Q: What is the target, and where does the binder sit on it?

A: It is an FCP1 homology domain-containing protein from Burkholderiales. The binder, a nanobody, sits against a mostly helical surface that also takes in strand and loop residues. All structures here are computed, so every effect on binding is a prediction, not a measurement.

Q: Here are the sequences, each numbered sequentially, with no antibody numbering scheme.

Target: MARVRLIVFDLDETLVHATEVALPCAHSFRIGPYFVYVRPFASDLIRFCASHFDMAVWSSSSERYVEIVTAELFGTSYPVAFSWAVSKCVQKVDPKSNGYVYIKDLRKALKHGYAADEIIMIDDSPEKLQRQPTRHLCLTEFTGDPCDTELLGVIERVKAMAEM

Starting nanobody: QVQLQESGGGLVQPGGSLRLSCAASGRTISDYSMSWFRQAPGKEREFVAVAFELTGSTFYADSVQGRFTVSRDDAKNTVYLQMNSLKPEDTAVYYCAILELKNWGYKIKYWGQGTQVTVSS

A model of the two together, with the target as the first chain:
């Protein structure tokens, strides 16, 4: 197995939760009508990963939204190899719902110098990583709970990967 | 069924040290990650430290990194928090917690009763 070189982060329901109705706890920042809540331990996870891996962002949201949230979470302190939005996803029709599934095919990172087996994708949606399911750290979705501890599990895993 | 009892809290001057203990009953802690949280008056409960079971590693909040050390003694079914260089801002009720791993994330399964730590001049 190749060593992990790149950690790719989803945004919504993984590192942040955005809602038009304010939650009882304090929001972290605003984007237009949205109150945005940063998941507990997100900054700790990013800081640890910055010391051991390359980082990138891939969300199935709009380019503008991804740009703003990436700037808030990573700023100028933590460079990302790419910050991709819905336009990089593969769109497929879901036969059950007759709607769309947006697939994050990790092979697209080859042009940035990363083979799929060098990548771990942190994402709450298993169907989005269906083409490389073994590269997916799947979390329970974040909905704004300030006591959420899900990312401690990811921190444990990326620490173990860094020691390989 | 499962009970977590913290002890070792008390009053200490700034710069002092305390060692908290958390004794578990009703279940062995060897299969679980063990964590410390704290709650200062008027504030939300916040993470302090975790001793991960799966990897054996530890992780700390930035505010305590380098001053606090979490450890465990599975034979005594106990987790410890060594607190050095204490500051007034460390004043809080300290809780231990058992974390259960579900998929790739941790959930808090059990909370302790809490022990008061007061750091004042």
């Amino acid at each position: 197995m190749a060593r992990v070189r790149l950690i790719v982060f989803d945004l919504d329901e993984t590192l942040v939760h955005a809602t038009e109705v304010a939650l009882p706890c304090a929001h972290s920042f605003r984007i237009g009508p949205y109150f945005v809540y940063v998941r507990p331990f997100a900054s700790d996870l990013i800081r640890f990963c910055a010391s051991h891996f390359d980082m990138a962002v891939w969300s199935s949201s709009s380019e503008r939204y991804v740009e703003i949230v990436t700037a808030e979470l990573f700023g100028t302190s933590y460079p990302v190899a790419f910050s991709w939005a819905v336009s990089k996803c593969v769109q497929k029709v879901d036969p059950k719902s007759n709607g769309y599934v947006y697939i994050k095919d990790l092979r697209k990172a080859l042009k940035h110098g990363y083979a799929a087996d060098e990548i771990i994708m942190i994402d709450d949606s298993p169907e989005k990583l269906q083409r490389q399911p073994t590269r997916h750290l799947c979390l329970t979705e974040f909905t704004g709970d300030p006591c959420d501890t899900e990312l401690l599990g990811v921190i444990e895993r990326v620490k173990a990967m860094a020691e390989m | 069924q499962v009970q977590l009892q913290e002890s070792g809290g008390g009053l200490v001057q700034p710069g002092g040290s305390l060692r908290l203990s958390c004794a578990a009953s009703g279940r062995t802690i060897s299969d679980y990650s063990m964590s410390w949280f704290r709650q200062a008056p008027g504030k939300e409960r916040e993470f302090v430290a975790v001793a991960f079971e799966l990897t054996g590693s530890t992780f700390y909040a930035d505010s305590v990194q380098g001053r606090f050390t979490v450890s465990r003694d599975d034979a005594k079914n106990t987790v410890y928090l060594q607190m050095n260089s204490l500051k007034p801002e460390d004043t809080a009720v300290y809780y231990c917690a058992i974390l259960e791993l579900k998929n790739w994330g941790y959930k808090i399964k059990y909370w302790g009763q809490g022990t008061q730590v007061t750091v004042s001049s």

Assuming the nanobody's Leu99Phe variant were built, would it beat the starting design at binding the target?

A: Probably not; it is predicted to fall far short. Leu99, in the CDR3 loop, only grazes the target's Leu152, yet with phenylalanine there is no reliable binding pose. So slight a contact doesn't explain the loss. The starting design remains the baseline.

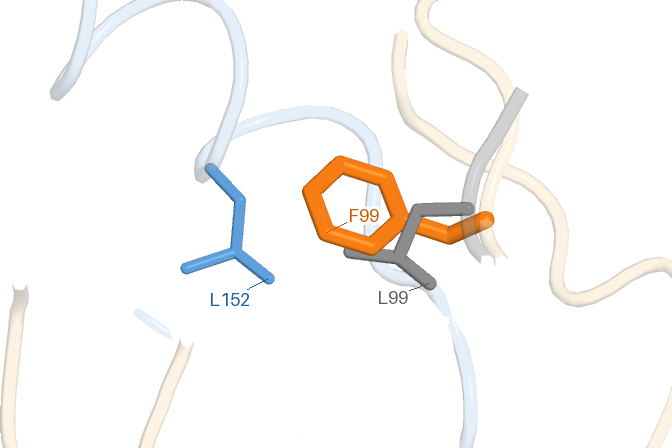
Leu99Phe is laid onto the earlier design's pose, with the old side chain gray, the new one orange and the target's Leu152 blue. Only one of the repeated predictions is pictured each time, with dashes for its possible hydrogen bonds; the text counts only contacts that most of the models share.

Q: If the Glu53Gly variant were made, would it lose grip on the target?

A: No, its predicted grip tightens. This CDR2 position hardly meets the target's Glu156 with either residue, so the contacts offer little explanation. Removing a negative charge near that glutamate may help, as may glycine's backbone freedom. Gly53 joins the baseline.

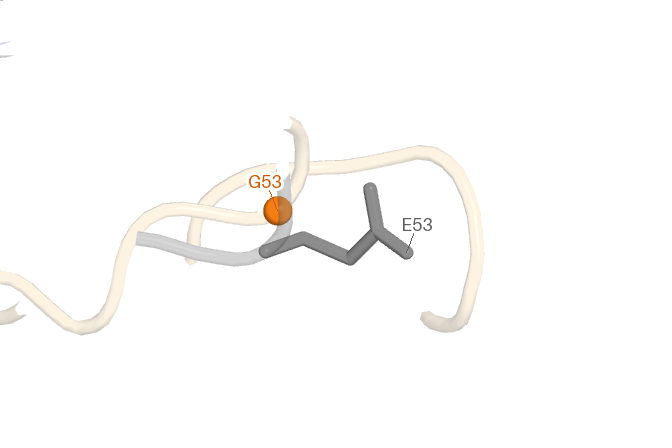
Glu53Gly is shown with no target residue close enough to be drawn.

Q: Is Leu54Ile likely to harm binding?

A: No, it is predicted to be neutral. Leu54 in CDR2 rests against the target's Glu156 and hydrogen-bonds to it through the backbone, whereas isoleucine only brushes it. That loss seems tolerable, but nothing is gained, so Leu54 stays.

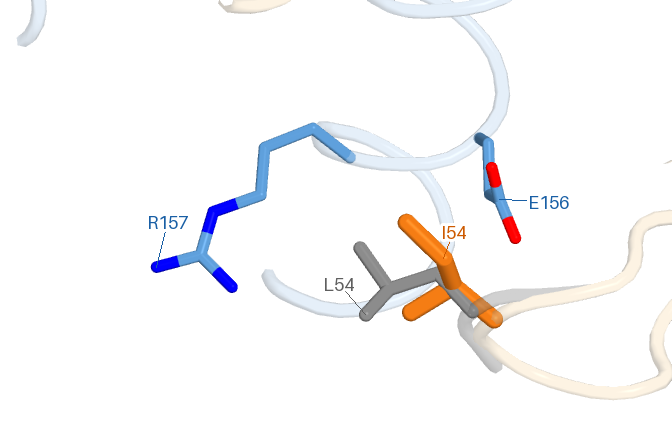
Leu54Ile appears with the target's Glu156 and Arg157.

Q: Would the Tyr106Leu variant be a stronger or a weaker candidate?

A: Stronger, the predictions suggest. In CDR3, leucine keeps tyrosine's backbone hydrogen bonds to the target's Thr149 and Glu150 and still covers Leu152 and Gly153, but gives up the packing and hydrogen bond with Glu156. Elsewhere, the binder's Trp104 gains a backbone hydrogen bond with the target's Cys138, while its Lys107 loses a salt bridge to Glu150. A smaller nonpolar side chain may let the loop settle better. Leu106 is carried forward.

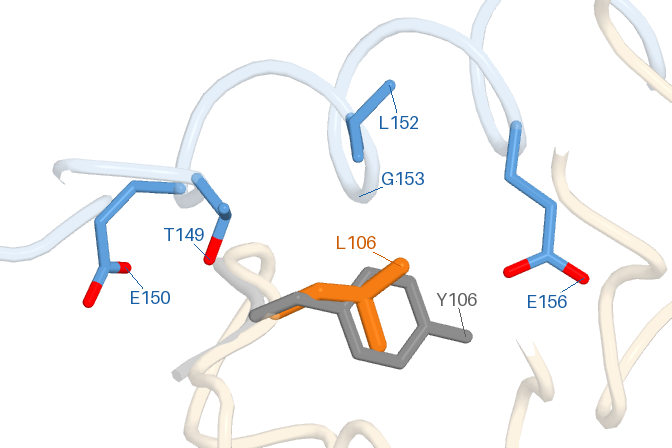
Tyr106Leu is shown among the target's Thr149, Glu150, Leu152, Gly153 and Glu156.

Q: Assuming the Trp104Asn variant were built, would it beat the baseline?

A: Most likely, yes, going by the predictions. Like tryptophan, asparagine at this CDR3 position lies against the target's Leu137 and Cys138 and shares a backbone hydrogen bond with Val154. Its side chain now takes over the bond to the Cys138 backbone, and it hydrogen-bonds to Arg157, where tryptophan only packed. This polar fit seems to outweigh the binder's Phe59 slipping off the target's Leu152. Asn104 enters the baseline.

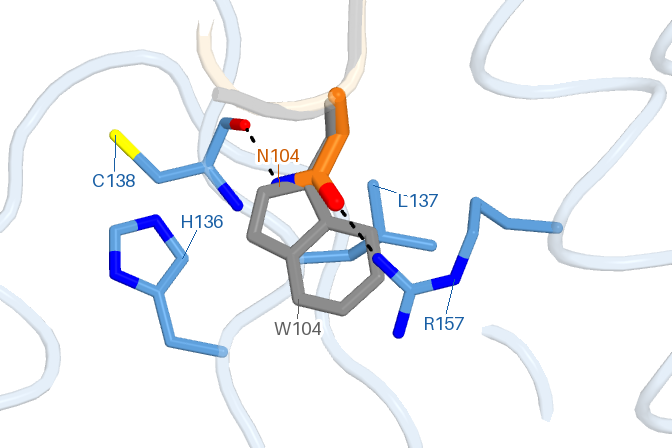
Trp104Asn is drawn with the target's His136, Leu137, Cys138 and Arg157.

Q: Would the Leu99Ile variant lose grip?

A: Yes, its modelled grip loosens sharply. Leucine's glancing contact with the target's Leu152 gives way to a complex with no dependable pose. Since both isoleucine and phenylalanine fare badly, leucine's particular shape may support the conformation of CDR3. Leu99 stays.

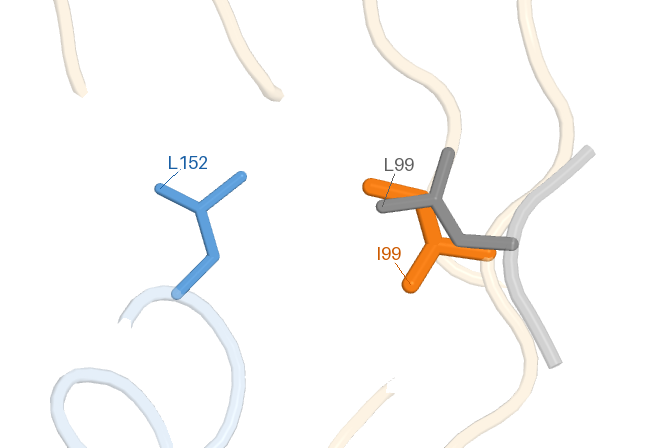
Leu99Ile appears beside the target's Leu152.

Q: Is Asn104Asp likely to be harmful?

A: Yes, it is predicted to be very harmful. The contacts with the target's Leu137, Cys138, Val154 and Arg157 vanish, and aspartate merely skims Thr140 and Glu150. Although similar in size, its side chain cannot donate a hydrogen bond, which the Cys138 backbone probably needs, and its charge may be unwelcome. Asn104 is kept.

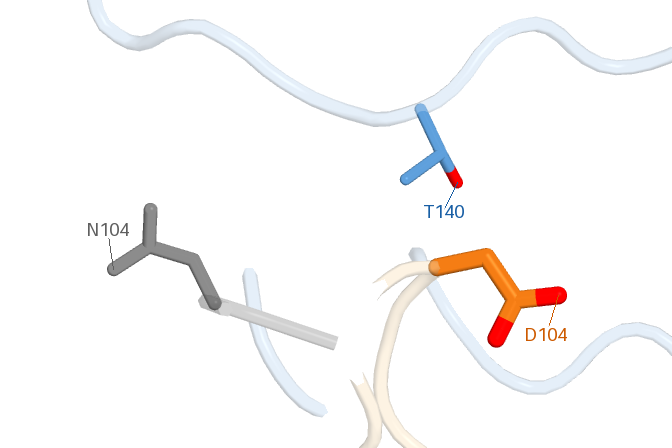
Asn104Asp is shown with the target's Thr140, the old binder laid onto the new pose.

Q: Would Thr55Val make a stronger or a weaker candidate?

A: Weaker, as modelled. Valine in CDR2 keeps the backbone hydrogen bond and packing with the target's Glu156, and also reaches Ala160. But it has a methyl in place of threonine's hydroxyl, so the side-chain bond to Glu156 goes. The extra packing apparently cannot compensate, and Thr55 stays.

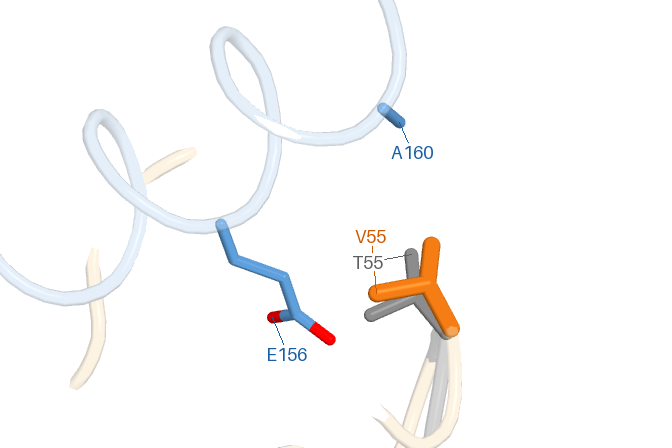
Thr55Val is drawn with the target's Glu156 and Ala160.

Q: If built, would the Ser57Asn variant outdo the baseline?

A: Probably not; it is expected to fall short. Ser57 in CDR2 scarcely reaches the target's Lys159, while asparagine leans on it and hydrogen-bonds to Glu163. These added contacts leave the decline unexplained. The baseline keeps serine.

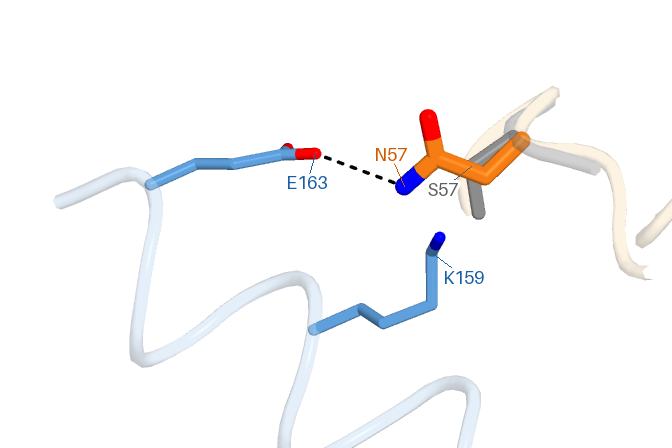
Ser57Asn appears with the target's Lys159 and Glu163.

Q: If the Ile108Leu variant were made, would its grip loosen?

A: No, its computed grip stays about the same. This CDR3 residue trades packing against the target's Thr149 for a backbone hydrogen bond to it, seemingly an even exchange. Ile108 remains.

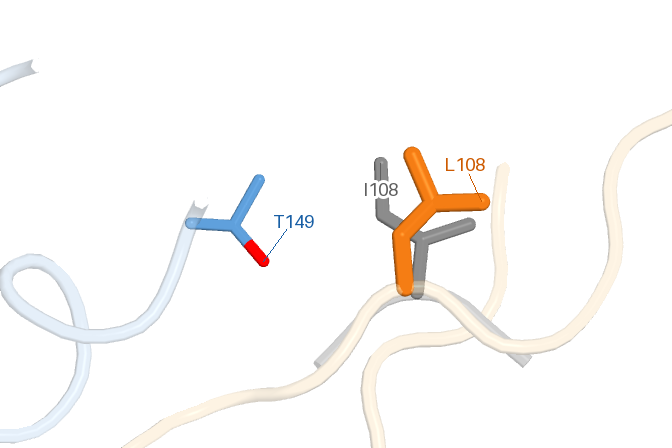
Ile108Leu is shown beside the target's Thr149.

Q: Is Phe59Ile likely to hurt binding?

A: Yes, the predicted harm is large. Phe59 in CDR2 spans the target's Asp44 and Ile155, but isoleucine reaches only Ile155. The binder's Phe47 also leaves the target's Leu152, and its Thr55 loses the side-chain bond to Glu156. New links from the binder's Ser57 to Lys159 and Lys107 to Glu150 don't rescue it. The broad ring may help seat the whole interface, and it is retained.

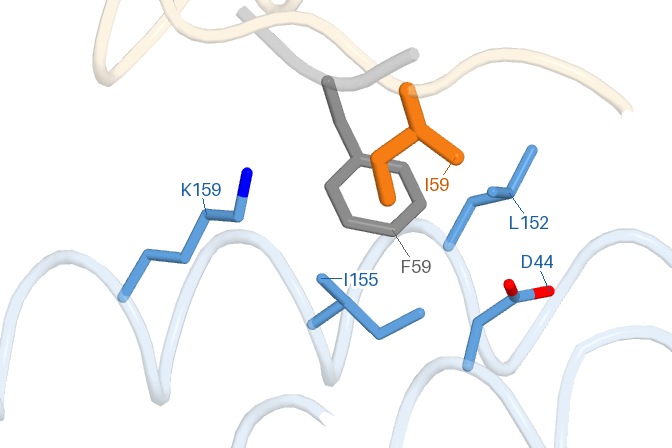
Phe59Ile is drawn among the target's Asp44, Leu152, Ile155 and Lys159.

Q: Would the Asn104Met variant be a stronger or a weaker candidate?

A: Much weaker, by the predictions. Methionine lies against the target's Leu137, Cys138 and Arg157 and makes a backbone bond with Cys138. However, asparagine's side-chain hydrogen bonds are gone, as is the backbone bond with Val154. As with tryptophan, packing seems a poorer match here than a neutral amide. Asn104 stays.

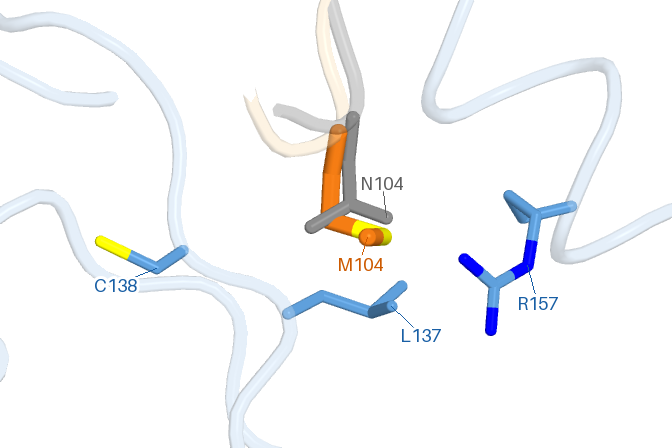
Asn104Met appears with the target's Leu137, Cys138 and Arg157.

Q: Assuming the Phe52Met variant were built, would it bind better than the baseline?

A: Probably not; it is predicted to fall far behind. Phe52 in CDR2 covers the target's Leu152 and Glu156, and methionine keeps only Glu156. The binder's Phe47 loses Leu152 too, and its Leu54 and Thr55 lose their backbone bonds to Glu156. Meanwhile its Val50 meets the target's Leu152, and its Phe37 and Arg45 meet Cys147, suggesting that the nanobody shifts without the ring. Phe52 is kept.

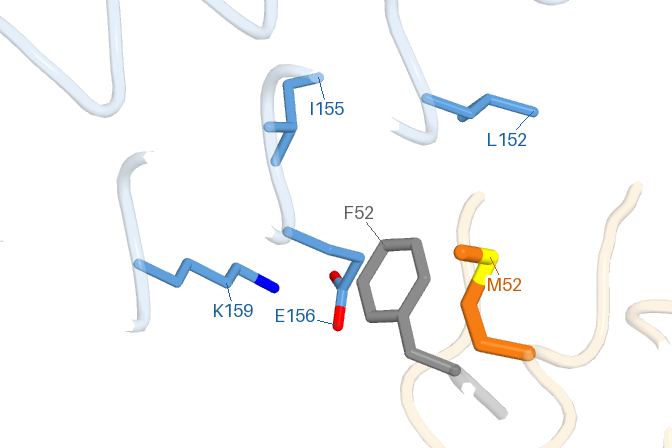
Phe52Met is shown with the target's Leu152, Ile155, Glu156 and Lys159.

Q: Would the Thr55Gly variant lose grip?

A: Yes, its predicted grip loosens greatly. Threonine's packing and hydrogen bonds with the target's Glu156 give way to no lasting contact, and the neighbouring Leu54 loses its backbone bond as well. Given valine's milder setback, the branched shape probably steadies the loop while the hydroxyl adds its own hold. Thr55 remains.

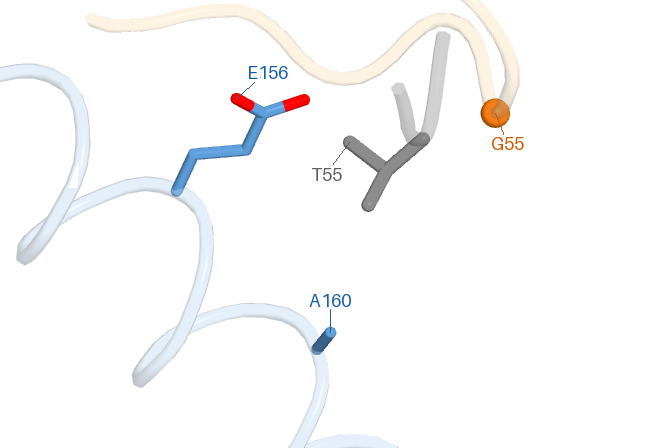
Thr55Gly is drawn with the target's Glu156 and Ala160.

Q: Is Lys107Glu likely to be harmful?

A: Yes, it is expected to weaken binding. In the baseline, this CDR3 lysine only brushes the target's Thr149 and Glu150, and glutamate brushes Thr149 alone. Charges act beyond direct contact, so repulsion from Glu150 is a plausible cause. Lys107 stays.

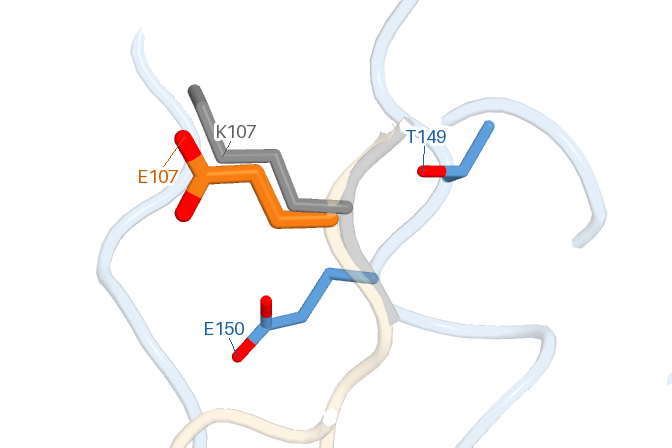
Lys107Glu appears with the target's Thr149 and Glu150.

Q: Would Gly56Pro make a stronger or a weaker candidate?

A: Neither; the predictions put it about level. Gly56 in CDR2 has only a faint contact with the target's Glu156, and proline has none that persists. The loop seems to tolerate the stiffer residue without benefiting, so the baseline is unchanged.

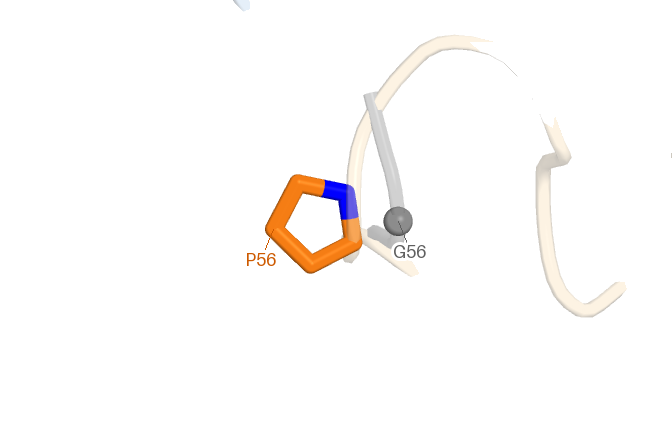
Gly56Pro is shown with no target residue near enough to be drawn.

Q: Which design comes out best overall?

A: The one carrying Glu53Gly + Tyr106Leu + Trp104Asn. It is predicted to bind far better than the start, and its interface is modelled with confidence.

Its sequence is: QVQLQESGGGLVQPGGSLRLSCAASGRTISDYSMSWFRQAPGKEREFVAVAFGLTGSTFYADSVQGRFTVSRDDAKNTVYLQMNSLKPEDTAVYYCAILELKNNGLKIKYWGQGTQVTVSS

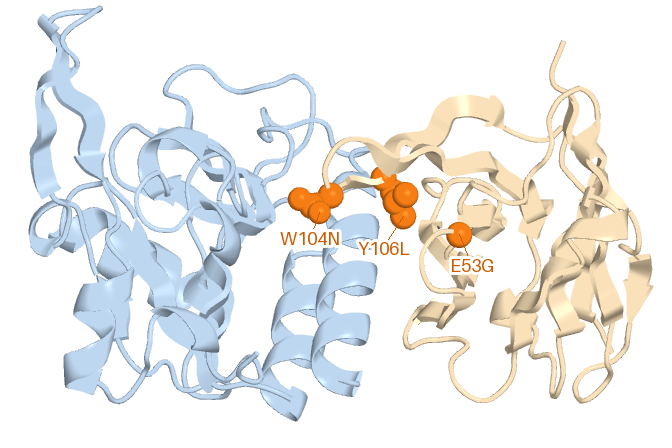
The whole final complex has the target in pale blue and the binder in pale orange, with the side chains that differ from the start as orange spheres.

Q: What does this target want from a binder?

A: The predictions favor nonpolar cover over the target's Leu152, Gly153 and Ile155, supplied by aromatic rings at binder positions 52 and 59 and leucine at 106. They favor specific polar partners around that patch: Thr55, with its hydroxyl and branched shape, for the target's Glu156, and the neutral amide of Asn104 for the target's Cys138 backbone and Arg157. In the binder's framework, Phe47 rests on the target's Phe41 and Leu152, and Asp62 forms a salt bridge with Arg47, though no variant tests either.

They also favor glycine at binder position 53 and leucine at 99, despite their scant contact, while 54, 56 and 108 each tolerate the one change tried. They argue against acidic side chains at 53, 104 and 107, asparagine at 57, giving up either CDR2 ring, and trading the side-chain hydrogen bonds at 55 or 104 for nonpolar packing.